# Editing a minibinder against a PDZ domain

The target was a PDZ domain of human Multiple PDZ domain protein.

Target sequence: HIELEKGSKGLGFSILDYQDPIDPASTVIIIRSLVPGGIAEKDGRLLPGDRLMFVNDVNLENSSLEEAVEALKGAPSGTVRIGVAKP

Starting binder sequence: GIIMQKYRFESGDYKIEVVLKRIPKEKKGEYIYELTLAKRDLIKGGRFRPFFVEDYDDPDEMREVAKYMLKNSGFKVPDKAYEEVDKMVEILKQ

Folding the sequences together gives this model.
């Protein structure tokens, strides 16, 4: 996993939900865009297209977009553990 | 209290919403600025679902991030949306 230091700002990326056209029950959360100069961009390990698997103890496999945003927003300041899968 | 500004526009089968909030901190005169970008599926219906939510101490930083994230959202964003972001930020700075 990747560890990022969350401060008063967010981690600096947007997400989207993707549903496989062949398997609509399969929903994935994908990193869409990175904020220039943000924490995620400066770290360099998170890239657009990466699948977001978990945030801290929250599993995001088959999660809704709302659940994923809540997990990212709700993560306490300090070290945030982020699980990603490369495409 | 909390002051909120919203702007909505359509992009293909989605309606996109930009929400900017000014939220007072414990210390008087200090604020957190919250940027939310959300989408609503116009075909399937339902509510706006956020896809980006972040806080800022500096409303000008929030302004620049809002514009960047809209431009790089994958949605078709009208030029007016960028103008409206500027207007909304100026209202929150008052």
């Amino acid at each position: 996993h990747i560890e990022l230091e969350k401060g008063s700002k967010g981690l600096g990326f947007s997400i989207l939900d993707y549903q496989d056209p062949i398997d609509p029950a399969s929903t994935v959360i994908i990193i869409r865009s990175l904020v220039p100069g943000g924490i995620a961009e400066k770290d360099g390990r998170l890239l657009p297209g990466d699948r977001l698997m978990f945030v801290n103890d929250v599993n995001l496999e088959n999660s809704s977009l709302e659940e994923a945003v809540e997990a990212l927003k709700g993560a306490p300041s300090g070290t945030v553990r982020i699980g990603v899968a490369k495409p | 209290g909390i002051i909120m500004q919203k702007y909505r526009f359509e992009s293909g089968d989605y309606k996109i919403e930009v929400v900017l909030k000014r939220i007072p901190k414990e210390k008087k005169g200090e604020y957190i600025y919250e940027l939310t970008l959300a989408k609503r599926d116009l075909i399937k219906g339902g509510r706006f679902r956020p896809f980006f939510v972040e806080d800022y101490d500096d409303p000008d930083e929030m302004r620049e991030v809002a514009k960047y994230m809209l431009k790089n959202s994958g949605f078709k964003v009208p030029d007016k949306a960028y103008e409206e972001v500027d207007k909304m930020v100026e209202i929150l700075k008052q």

Nothing was tested at the bench; all structures and effects on binding were computed.

## Design 1

Binder Val53, in strand 4, was changed to Gln, and Glu61, in the helix, to Ala. Their contacts were unknown because the starting binder could not be placed reliably on the target. With these edits, predicted affinity was roughly preserved. Placement stayed uncertain, and neither edit was kept.

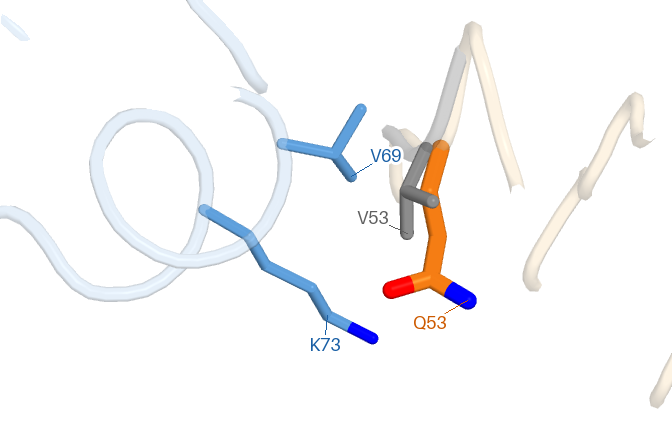
Val53 to Gln, with the old side chain gray, the new one orange, and target Val69 and Lys73 blue. Each close-up shows one of several predicted models, with close polar atoms joined by dashes; the text follows the consensus of the predictions, so the two can differ.

## Design 2

The edits were Glu54 to Ser in strand 4 and Glu61 to Asp. With both in place, the binder was predicted to underperform the parent sequence. No dependable pose emerged to explain the cost of these shorter side chains.

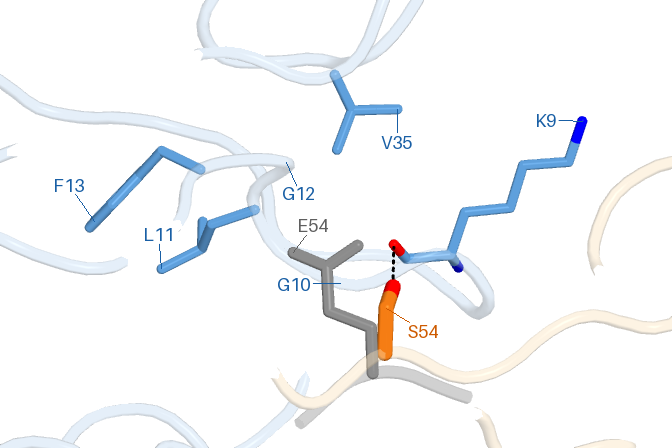
Glu54 to Ser, with target Lys9 through Phe13 and Val35.

## Design 3

Glu61 to Lys reversed a charge on the helix. Introducing it kept modelled affinity about level. The binding mode remained unresolved, and Glu61 stayed.

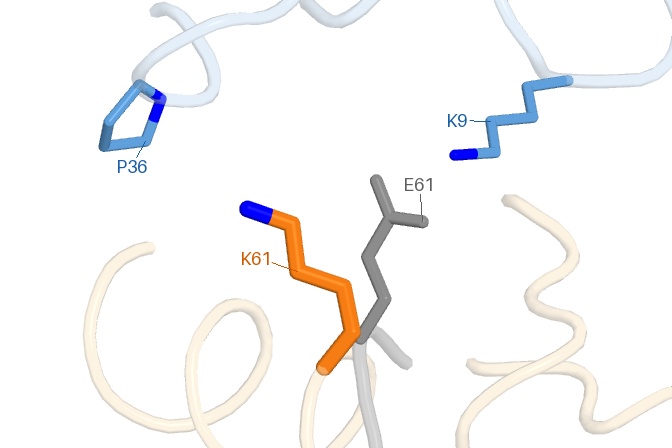
Glu61 to Lys, with target Lys9 and Pro36.

## Design 4

Tyr68 to Arg in the helix and Gly74 to Glu in a loop added two charged groups. Once they were made, the predicted interaction was undermined. Without a reliable pose, the cause was unclear.

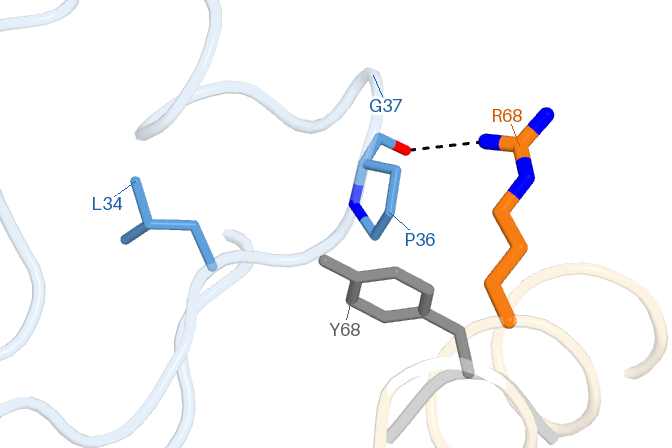
Tyr68 to Arg, with target Leu34, Pro36 and Gly37.

## Design 5

Strand 4 received Phe51 to Asp and Glu54 to Tyr. With this pair, computed affinity slipped. There were still no trustworthy contacts to interpret.

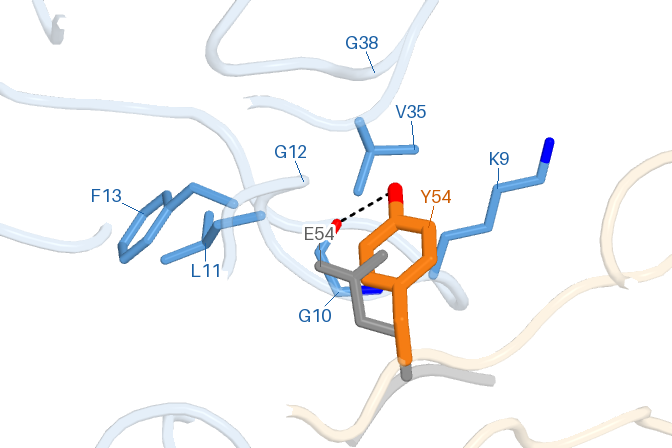
Glu54 to Tyr, with target Lys9 through Phe13, Val35 and Gly38.

## Design 6

Gly74 to Gln put a polar side chain on the loop. With it in place, the binder roughly matched the parent sequence in the predictions. Its position stayed unsettled, and the edit was left out.

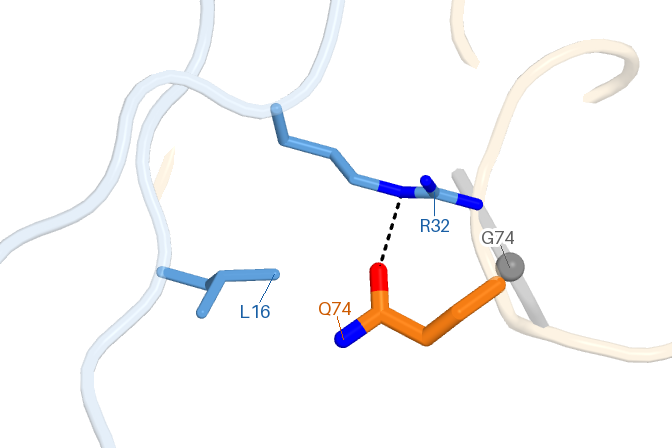
Gly74 to Gln, with target Leu16 and Arg32.

## Design 7

Lys39 to Tyr in strand 3 was paired with Arg49 to Lys in strand 4; neither old residue had assignable contacts. Introducing them raised predicted affinity greatly, and this became the parent sequence.

A well-defined pose appeared. Tyr39 lay against target Leu16 and Leu65 and hydrogen-bonded to target Asp17, which also formed a salt bridge with binder Lys49. Tyrosine plausibly suited this mixed patch, offering a ring to the leucines and a hydroxyl to the acid, though neither edit was tried alone.

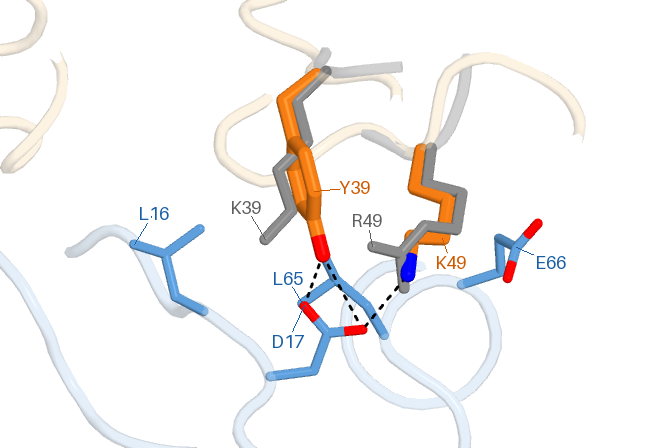
Lys39 to Tyr and Arg49 to Lys, with target Leu16, Asp17, Leu65 and Glu66.

## Design 8

The edits were Lys44 to Ile, at a loop position without lasting target contact, and Phe52 to Leu in strand 4, where the ring rested on target Phe13, Ser14 and Val35. Once they were made, the modelled interaction was severely undermined. The defined pose vanished, perhaps because leucine could not cover the ring's footprint, although the loop edit may have contributed.

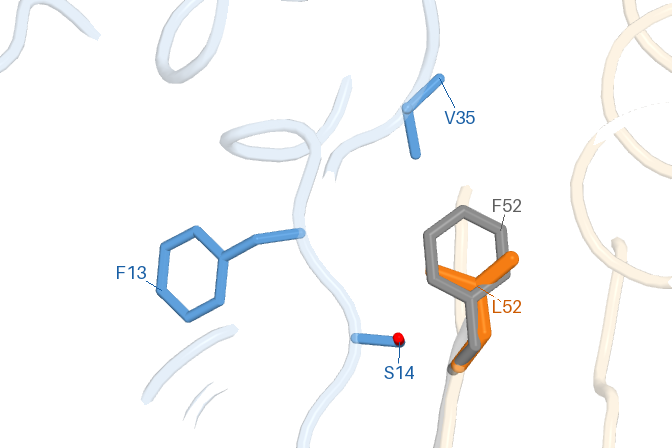
Phe52 to Leu, with target Phe13, Ser14 and Val35.

## Design 9

Glu54 to Phe replaced a residue that touched target Gly10 and hydrogen-bonded to the Gly12 backbone. With this edit, predicted affinity fell steeply, and the binder could no longer be placed. This PDZ loop normally cradles a peptide's terminal carboxylate. Glutamate probably stood in for that group, which a bulky nonpolar ring could not do.

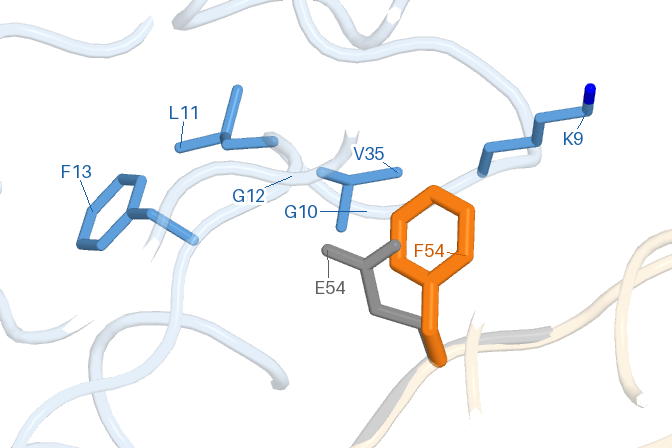
Glu54 to Phe, overlaid on the parent's pose, with target Lys9 through Phe13 and Val35.

## Design 10

Arg47 to Lys, in a loop, and Lys49 to Tyr altered the salt-bridge partners of target Glu66 and Asp17, respectively. With both in place, the binder was predicted to underperform the parent sequence by a wide margin. Its pose became uncertain. Losing the charge beside Asp17 was a likely cause, but lysine may also have been too short to replace arginine.

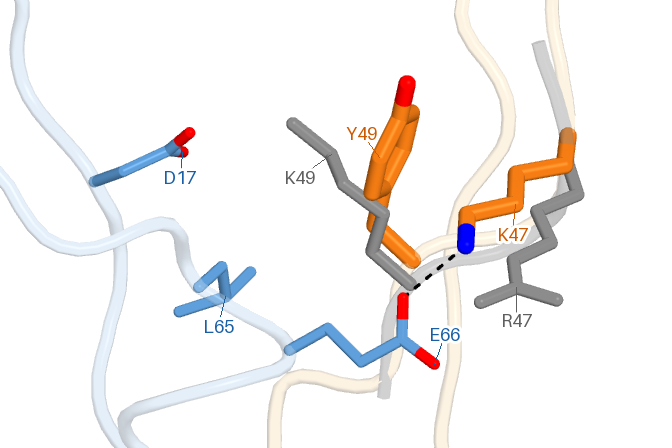
Arg47 to Lys and Lys49 to Tyr, with target Asp17, Leu65 and Glu66.

## Design 11

Ser73 to Gln and Phe75 to Lys changed a loop in which Ser73 made a backbone hydrogen bond to target Arg32 and Phe75 leaned on target Leu16. Introducing them sharply lowered computed affinity. No reliable pose remained. A charge probably suited Leu16 less than a ring, though the two effects were not separated.

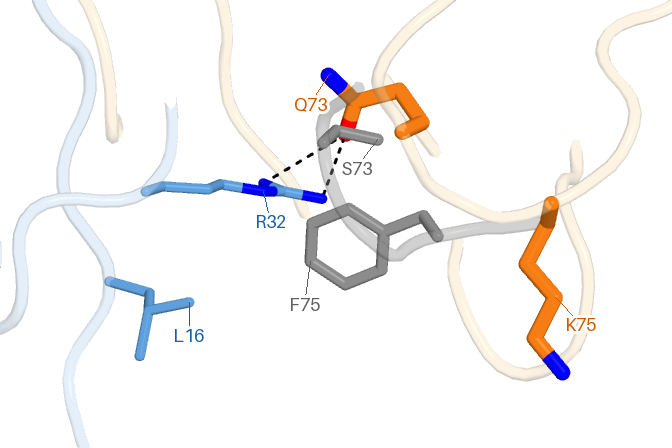
Ser73 to Gln and Phe75 to Lys, with target Leu16 and Arg32.

## Design 12

Val53 to Asp replaced a side chain nestled against Val69 and Lys73 on the target's helix. Once it was made, the predicted interaction was greatly strengthened, and this became the parent sequence.

Asp53 gave up Val69 but stayed against Lys73 and formed a salt bridge with it. Binder Glu34 gained a bridge to the same lysine. Surrounding that positive charge with acids apparently outweighed the lost hydrophobic contact.

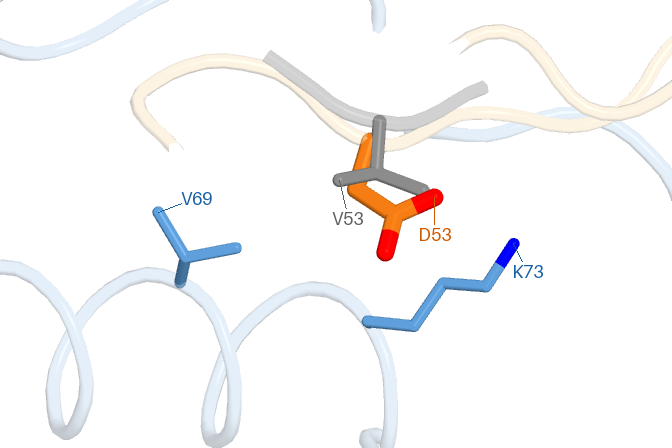
Val53 to Asp, with target Val69 and Lys73.

## Design 13

Phe51 to Met came with Glu61 to Gln. Phe51 had paired backbone to backbone with target Ile15 and touched Leu16, while Glu61 formed a salt bridge with target Lys9. With these edits, expected affinity slipped.

Met51 kept both contacts, and Gln61 held Lys9 through a hydrogen bond instead. Binder Met69 lost target Ser33, and binder Phe75 lost Leu16. Either the missing charge pair or looser packing could have been responsible.

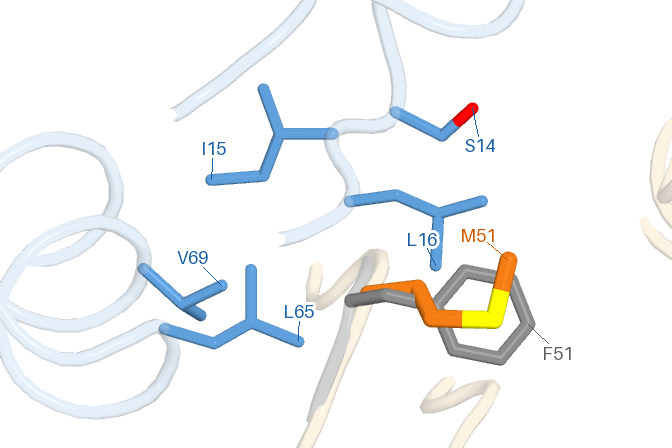
Phe51 to Met, with target Ser14, Ile15, Leu16, Leu65 and Val69.

## Design 14

Ile3 to Leu altered a strand 1 residue with no persistent target contact. With it in place, the binder about matched the parent sequence in predicted affinity. Leucine also stayed off the target, consistent with a conservative swap outside the interface. It was not carried forward.

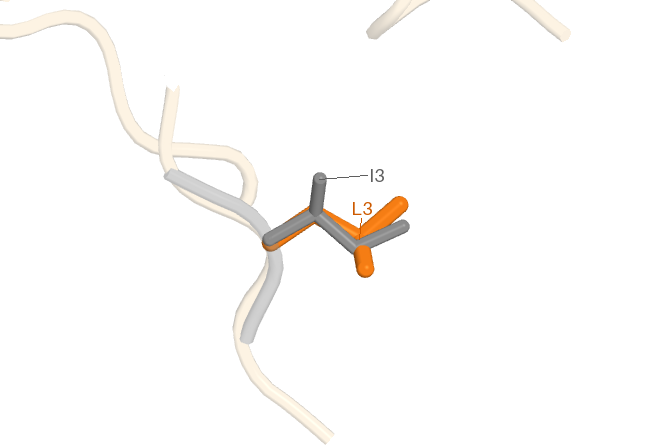
Ile3 to Leu, with no target residue near enough to draw.

## Design 15

Phe51 to Lys removed the ring beside target Leu16, and Asp55 to Asn neutralized a strand 4 salt-bridge partner of target Lys73. Introducing them lowered modelled affinity drastically. The binder had no settled placement, possibly because a charge entered a nonpolar patch while the acidic cluster lost a member.

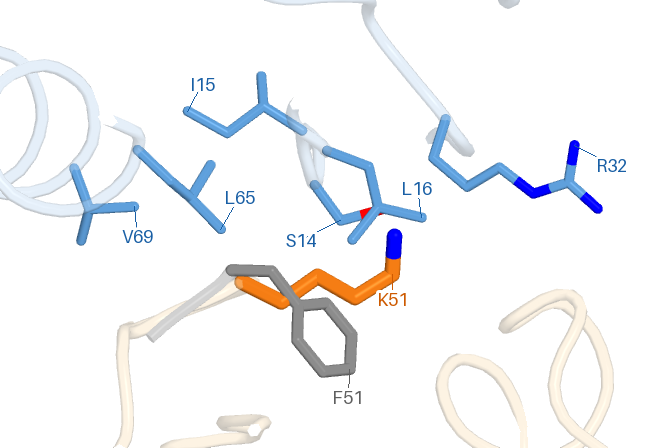
Phe51 to Lys, overlaid on the parent's pose, with target Ser14 through Leu16, Arg32, Leu65 and Val69.

## Design 16

Asp53 to Val reverted the acid paired with target Lys73, and Ser73 to Asp changed the binder residue bonded through the backbone to target Arg32. Once both were made, the predicted interaction was weakened.

Val53 again touched target Val69 and Lys73, while binder Pro50 lost Val69. Asp73 kept the backbone bond, packed against Arg32 and hydrogen-bonded to target Ser14 and Ser33; binder Asn72 also gained a backbone bond to Ser33. These additions seemingly did not repay the lost salt bridge.

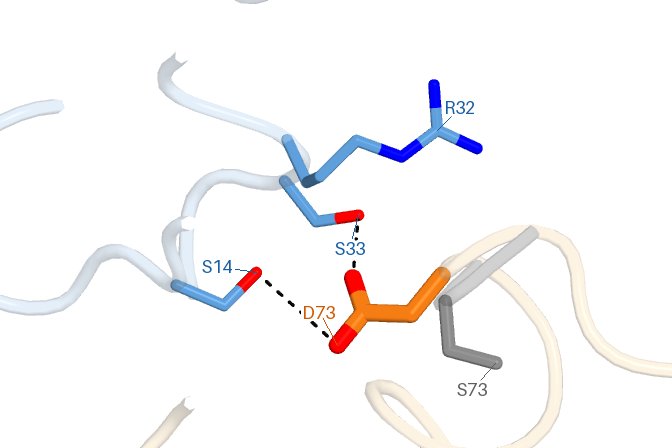
Ser73 to Asp, with target Ser14, Arg32 and Ser33.

## Design 17

Phe51 to Val shrank the side chain on target Leu16, and Asp53 to Glu lengthened the acid on target Lys73. With this pair, computed affinity dropped steeply.

Glu53 kept the salt bridge and Val51 the backbone bond to target Ile15, but both Val51 and binder Phe75 were out of contact with Leu16. New contacts from binder Lys49, Pro50 and Asn72 to target Leu65, Glu66 and Ser33, respectively, did not compensate. Uncovering Leu16 seemed the likelier cause, though the longer acid was not ruled out.

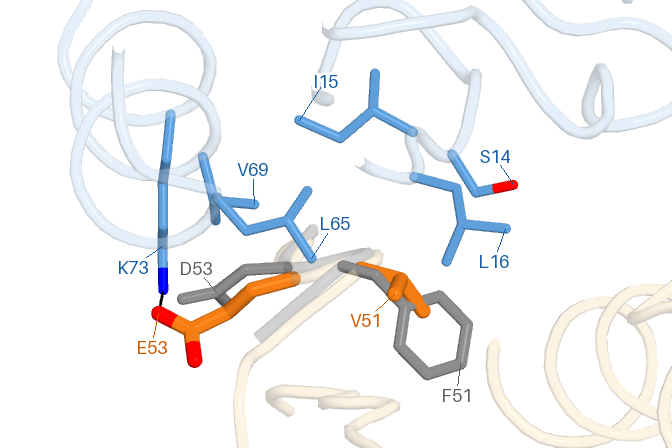
Phe51 to Val and Asp53 to Glu, with target Ser14 through Leu16, Leu65, Val69 and Lys73.

## Design 18

Tyr39 to Gln replaced the residue spanning target Leu16, Asp17 and Leu65, and Ser73 to Asp again altered the loop at target Arg32. With both in place, the binder was predicted to fall far below the parent sequence.

Gln39 retained only Leu65 and added a hydrogen bond to Arg32. Asp73 bonded to target Ser14 and Ser33 and touched Arg32, without the backbone bond. Binder Phe51 shifted from Leu16 to Arg32 and Leu65, while binder Lys49 lost Asp17 and Met69 lost Ser33. This suggested that tyrosine had organized the patch, although its edit was not isolated.

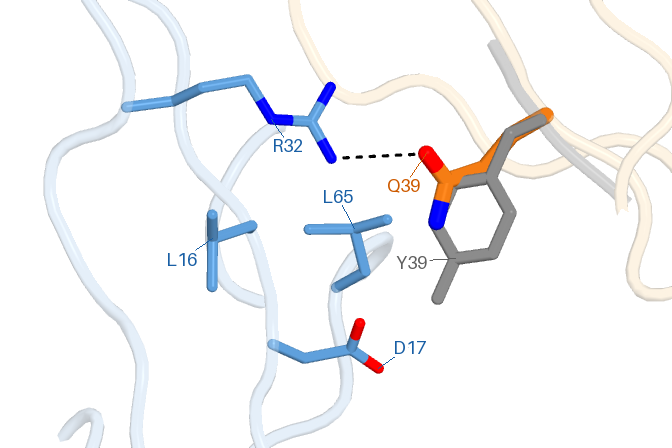
Tyr39 to Gln, with target Leu16, Asp17, Arg32 and Leu65.

## What the predictions favored

Design 12 was the best overall, carrying Lys39 to Tyr, Arg49 to Lys and Val53 to Asp, and was predicted to bind far better than the start.

Final sequence: GIIMQKYRFESGDYKIEVVLKRIPKEKKGEYIYELTLAYRDLIKGGRFKPFFDEDYDDPDEMREVAKYMLKNSGFKVPDKAYEEVDKMVEILKQ

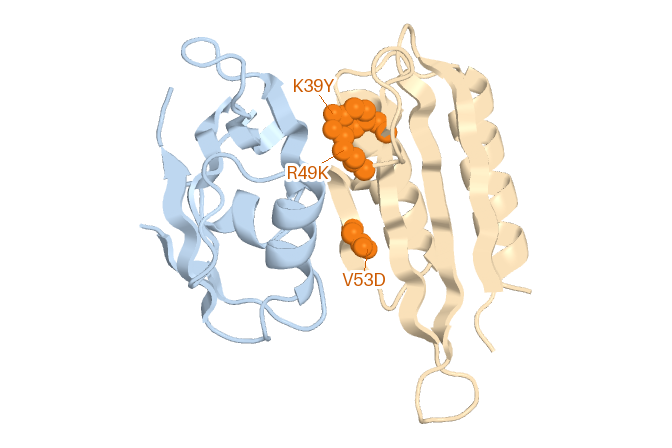
The final complex, with the target pale blue, the binder pale orange and side chains differing from the start as orange spheres.

The predictions favored a binder strand paired with the backbone of target Ile15, with aromatic side chains at 51 and 52 and Glu54 in the carboxylate-binding loop. Binder Tyr39, Phe51 and Phe75 covered target Leu16, while helix residues Val65, Tyr68 and Met69 added nonpolar packing around target Val35 and Pro36.

They also favored complementary charges around that core: binder acids at 34, 53 and 55 for target Lys73 and at 61 for target Lys9, and bases at 47 and 49 for target Glu66 and Asp17. Single edits supported the acids at 53 and 54; the other preferences rested on paired edits or modelled contacts.

The predictions disfavored designs that replaced interface rings with smaller or charged groups, put a ring at 54, or traded salt bridges for extra hydrogen bonds.